# Designing a minibinder against a Prp3 C-terminal domain protein

The surface covered by the binder combined hydrophobic side chains from a strand, helices and loops with a scattering of charged residues, many of them basic. It belonged to the small nuclear ribonucleoprotein Prp3 C-terminal domain-containing protein from Gloeophyllaceae.

Target sequence: MPPADLRAVLFFHHISNRAKIRSLHQLTVEHSLRGYLKLGKPAVLVCQGEESDVDEYLKKVKSMRWQQARVEVKDHVASDAAAHIPANLRGLEEVATLSELTQRLRLLGSDWERWFKRGMGFGPR

The 63-residue binder met this surface with two helices joined by an acidic loop.

Starting design: SLSEEIMSAFRRWMERFREYVEDLKSGGGDDDDDEVSDETIREFFEEYMEDFMDLVLDVIASQ

In silico complex, binder last:
Amino acid sequence: MPPADLRAVLFFHHISNRAKIRSLHQLTVEHSLRGYLKLGKPAVLVCQGEESDVDEYLKKVKSMRWQQARVEVKDHVASDAAAHIPANLRGLEEVATLSELTQRLRLLGSDWERWFKRGMGFGPR
Amino acid sequence: SLSEEIMSAFRRWMERFREYVEDLKSGGGDDDDDEVSDETIREFFEEYMEDFMDLVLDVIASQ
Repeated sequence: MPPADLRAVLFFHHISNRAKIRSLHQLTVEHSLRGYLKLGKPAVLVCQGEESDVDEYLKKVKSMRWQQARVEVKDHVASDAAAHIPANLRGLEEVATLSELTQRLRLLGSDWERWFKRGMGFGPR
Repeated sequence: SLSEEIMSAFRRWMERFREYVEDLKSGGGDDDDDEVSDETIREFFEEYMEDFMDLVLDVIASQ
């Protein structure tokens, strides 16, 4: 039985620098992660992958120069989850709004949606 | 309660906004030529609150 994936939500005050955006995409692919990126002010990144890959990715992202970057939540995806971020999608898919991001996670199941909303400040820590 | 969750999230988002403004005023790294104007702060706040409201409305709709 394969180990459960790790998932994380990152909150950035903003992301608009094209070089940083390209680096996020590249690093995500290099670590075999899947995820979503909402650009702007604020920017929010959701990712999923193997634990060591996610942990290394987060270290590298946080070492980049940001005015602020925070890991809001990080936990293991339940092994019995009905859906994971699609396996054939490698790297980040950009979304336009937080509502769109929430919709993508809602399609994965209520556990994903509640987890994300908790990371955004709604509900108990 | 829904109102408590919204207020908790609002406080957390506003604290992050305050931190961002403080970081901008300190020059965001070592570039001394970058100054924050009231207009820059206002424009950021407007966009920031639009994103917060978008999420709040989704949270309300999912009740």

All structures and binding effects described here were predicted by computation, and none was measured experimentally. Each step made replacements in the parent, meaning the best design up to that point, and was judged against it.

Step 1. G29N with Y48F left the ranking about level, and neither was kept. On the second helix, F48 lay against target F11 and P42 just as the tyrosine had, suggesting that the hydroxyl was dispensable. In the loop, N29 grazed target R65, where glycine had made no lasting contact.

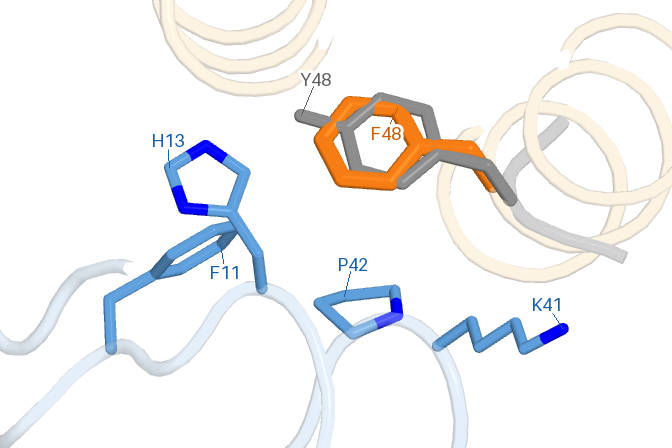
Y48F beside target F11, H13, K41 and P42, with the old side chain gray, the new one orange and target residues blue. These views use one predicted model apiece and draw its polar contacts as dashes; some don't hold up in repeat predictions, and the text doesn't count them.

Step 2. E19S with L55A brought a large predicted loss. In the parent, E19 on the first helix formed a salt bridge with target R70, while L55 on the second nestled against target L98, M120 and F122. The variant could not be placed reliably. Losing the charge pair, the hydrophobic bulk or both could have been responsible.

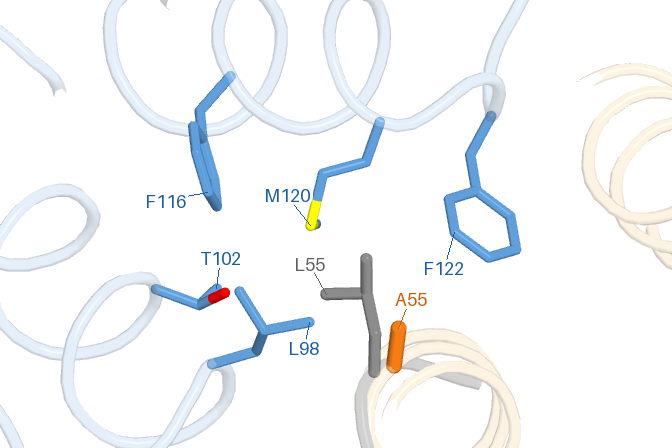
L55A among target L98, T102, F116, M120 and F122.

Step 3. Y48A with F52Y ranked lower. Alanine gave up the ring's packing against target F11 and P42 and only brushed target K41 and P42. One turn along, Y52 engaged target F122 more fully than phenylalanine had. The missing ring was a plausible cause, though the two effects were not separated.

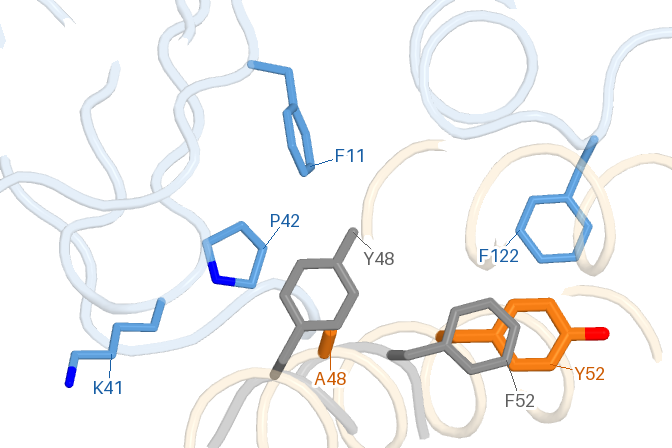
Y48A and F52Y with target F11, K41, P42 and F122.

Step 4. S8E with L24F was predicted to be harmless, but offered no gain and was not retained. Before and after, these first-helix positions only skimmed the target, 8 at G121 and 24 at Q67, which probably left room for larger side chains.

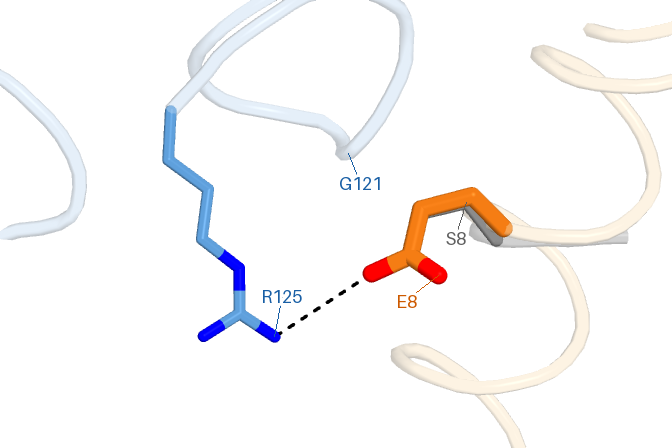
S8E near target G121 and R125.

Step 5. R16D with G29S was predicted to bind more weakly. R16, on the first helix, had paired with target E72 while lying near the positive target R70. Aspartate reversed that arrangement, and binder E19 lost its own bridge to target R70, so the two acids may have competed for one partner. S29 made only glancing contact with target Q67.

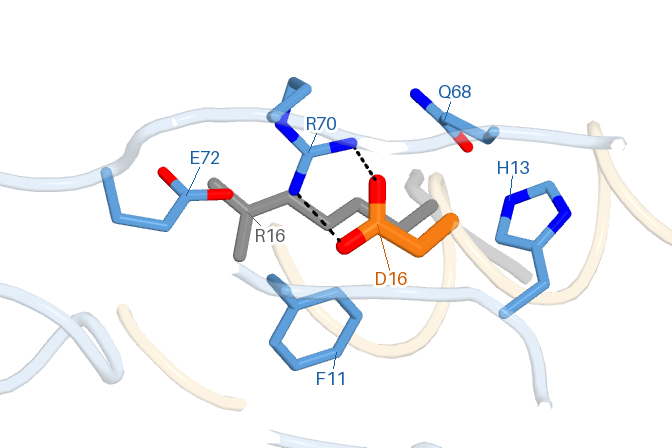
R16D with target F11, H13, Q68, R70 and E72.

Step 6. F52M ranked far lower. Phenylalanine had scarcely reached target F122, whereas methionine settled against target F11 and P42. Meanwhile binder W13 lost its packing with target F11, and binder D51 with target P42. The flexible side chain may have gained its contacts by disturbing more useful neighbours.

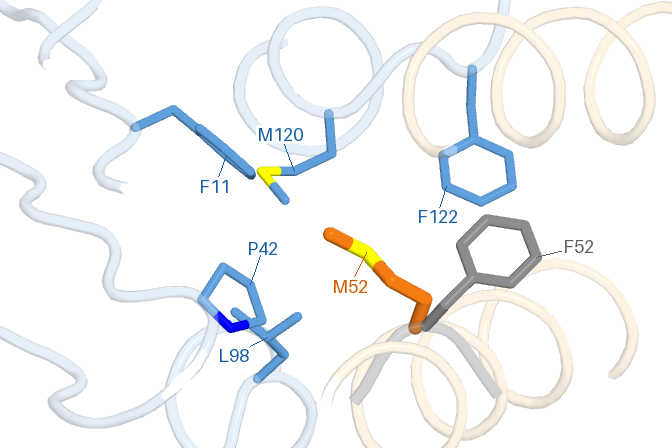
F52M amid target F11, P42, L98, M120 and F122.

Step 7. D51L was predicted to be very harmful. The aspartate, on the second helix, had formed a salt bridge with target K38 and rested against target P42. With leucine, no dependable binding arrangement emerged. A side chain unable to hydrogen-bond probably suited the lysine poorly.

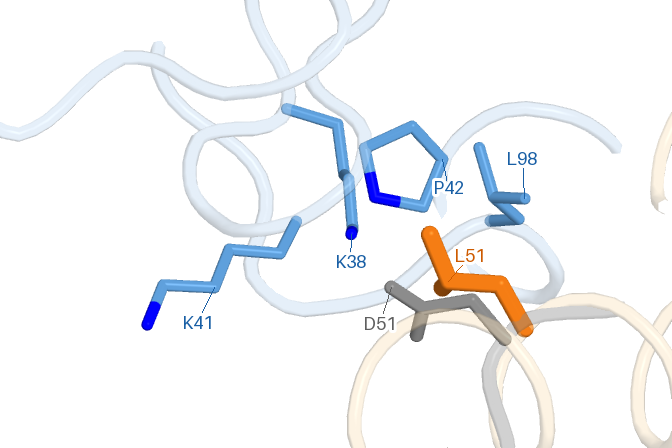
D51L laid onto the parent's pose, near target K38, K41, P42 and L98.

Step 8. Y20N with D58R produced a large predicted loss. Y20, on the first helix, had lain against target H13 and H14, and D58, on the second, had bridged to target R106 and K117. The variant's placement was uncertain. Arginine would face repulsion from those basic residues and asparagine would offer less packing surface, so either could have contributed.

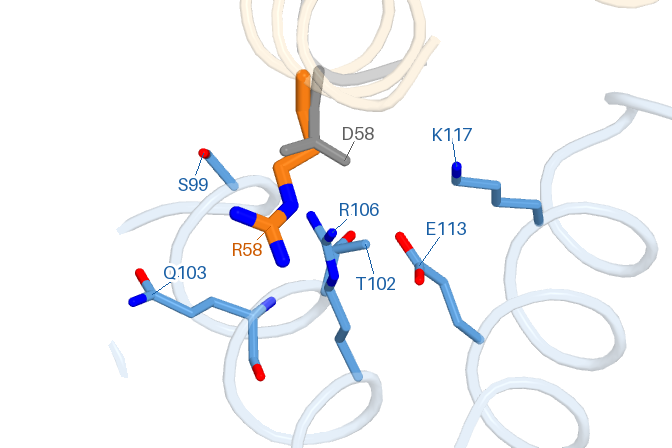
D58R with target T102, R106, E113 and K117.

Step 9. D30S made no appreciable difference to the ranking, and the parent stood. This loop position exchanged a faint contact with target R65 for packing against target Q67, while binder D32 gained a salt bridge to target K20. Added contacts did not guarantee a predicted gain.

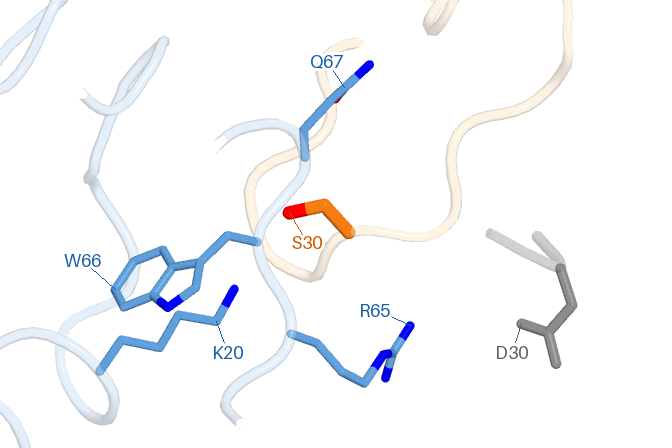
D30S near target K20, R65, W66 and Q67, with the old binder laid onto the new pose.

Step 10. D51N ranked higher and was carried forward. Asparagine traded the salt bridge with target K38 for a hydrogen bond, stayed against target P42, and added a hydrogen bond to the backbone of target K41. An amide can donate hydrogen bonds as well as accept them. Taken with D51L, this suggested that the site favored hydrogen bonding without requiring a negative charge.

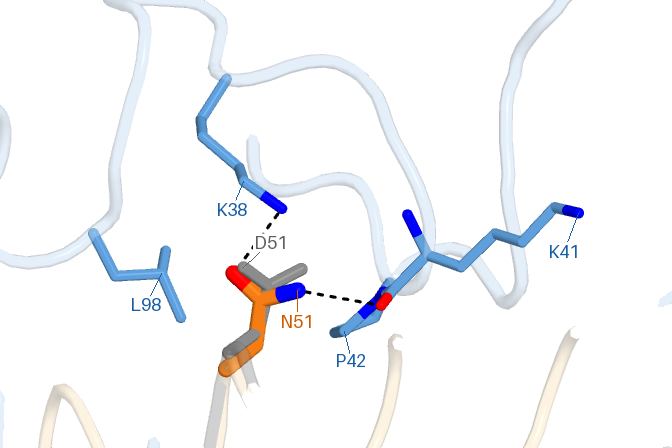
D51N beside target K38, K41, P42 and L98.

Step 11. L24D was predicted to bind far more weakly. In the new parent, leucine leaned against target Q67, but the variant found no convincing position. That modest contact hardly explained so large a loss. Since phenylalanine had been tolerated earlier, hydrophobic character here may have supported the binder's own fold.

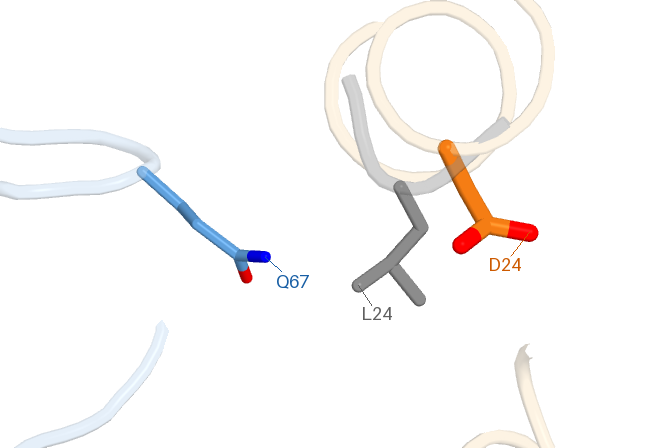
L24D laid onto the parent's pose, beside target Q67.

Step 12. R12F with Y48W gave a predicted gain, and both entered the parent. On the first helix, R12 had bridged to target E72 and hydrogen-bonded to the backbone of target G119. Phenylalanine instead spread across target F11, E72, M120 and G121. W48 kept the packing with target F11 and P42 and extended it to target H13 and K41. Broader aromatic coverage was a likely reason, although neither replacement was tested alone.

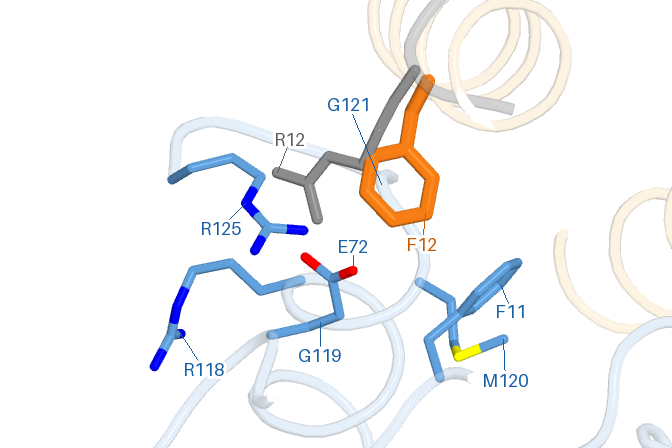
R12F with target F11, E72, G119, M120 and G121.

Step 13. R16D with Y20D ranked far below the parent. D16 again paired with target R70 while sitting near the negative target E72, and this time lost its packing with target F11. D20 still met target H13 but no longer held target Q67. The acids seemed poor substitutes for the larger side chains, though their shares of the loss were unknown.

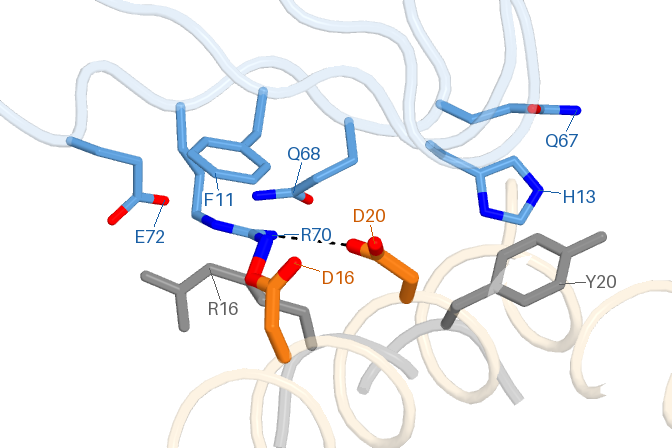
R16D and Y20D with target F11, H13, Q67, Q68, R70 and E72.

Step 14. Y20L with V59T was predicted to bind more tightly, and the pair was kept. Leucine stayed against target H13 and met target Q68 in place of Q67, so a ring was not essential there. Near the end of the second helix, threonine preserved valine's packing with target F122, while its contact with target K117 became a hydrogen bond, as suits a similar shape bearing a hydroxyl. Either change could have supplied the gain.

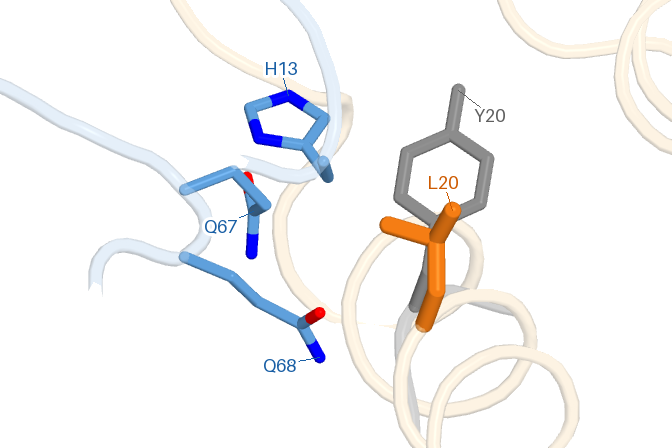
Y20L beside target H13, Q67 and Q68.

Step 15. D32P with Q63N was predicted to be harmful. D32, in the loop, had hydrogen-bonded with target H14, S16 and N17 and formed a salt bridge with target K20. Proline, which lacks both a carboxylate and a backbone NH, held no lasting contact. Terminal position 63 stayed free of the target in both forms, making D32P the likelier, though unproven, cause.

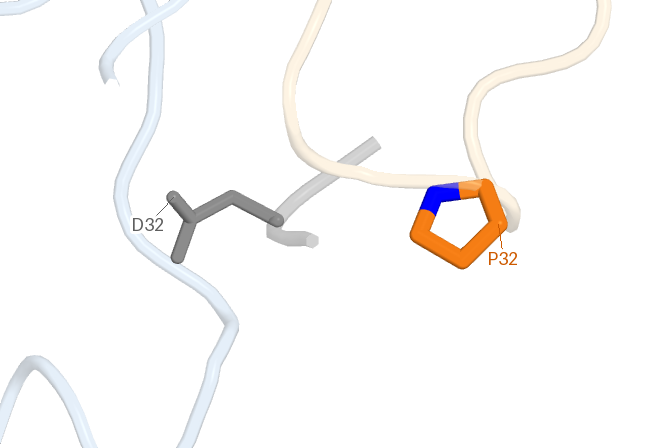
D32P with the old binder laid onto the new pose and no target residue near enough to draw.

Step 16. E47H with W48Y led to a large predicted loss. E47 had held target K41 through packing and a hydrogen bond to its backbone, and W48 had covered target F11, H13, K41 and P42. The variant sat differently, with H47 against target L98, F116, K117 and M120, and Y48 against target M120, G121 and F122. Because the binder had moved, these contacts could not identify which replacement was responsible.

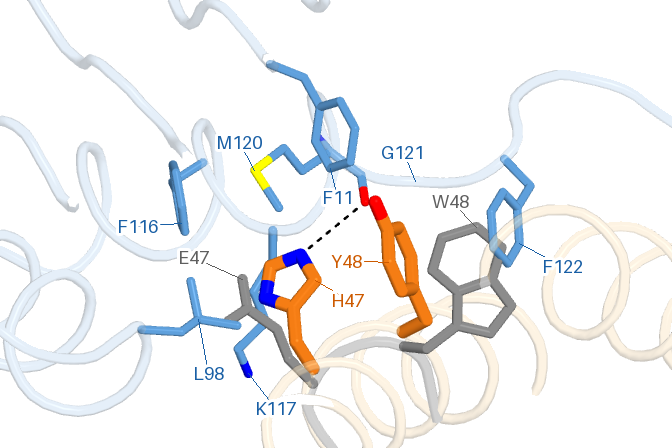
E47H and W48Y near target L98, F116, K117, M120 and F122, with the old binder laid onto the new pose.

The best design overall came from step 14 and carried R12F, Y20L, Y48W, D51N and V59T. It ranked far higher than the start, with a confidently predicted interface.

Final design: SLSEEIMSAFRFWMERFRELVEDLKSGGGDDDDDEVSDETIREFFEEWMENFMDLVLDTIASQ

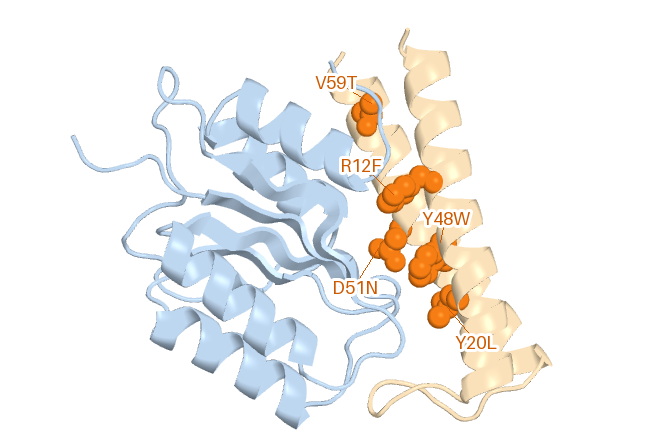
The final complex, with the target pale blue, the binder pale orange and side chains that differ from the start as orange spheres.

The predictions favored a hydrophobic centre, with aromatic binder residues at 12, 13 and 48 around target F11, binder L55 against target L98, M120 and F122, and phenylalanine retained at 52. Around it they favored a hydrogen-bonding amide at binder position 51, leucine at 20 together with threonine at 59, and a hydrophobic residue at 24. The best design also kept complementary charges: binder R16 facing target E72, binder E19 facing target R70, binder D32 facing target K20, and binder D58 facing target R106 and K117.

The clearest choices to avoid, according to the predictions, were leucine at binder position 51, methionine at 52 and aspartate at 24. Paired replacements also argued, less directly, against shrinking 48 or 55, reversing the charge at 16 or 58, placing small polar residues at 20, and putting proline at 32.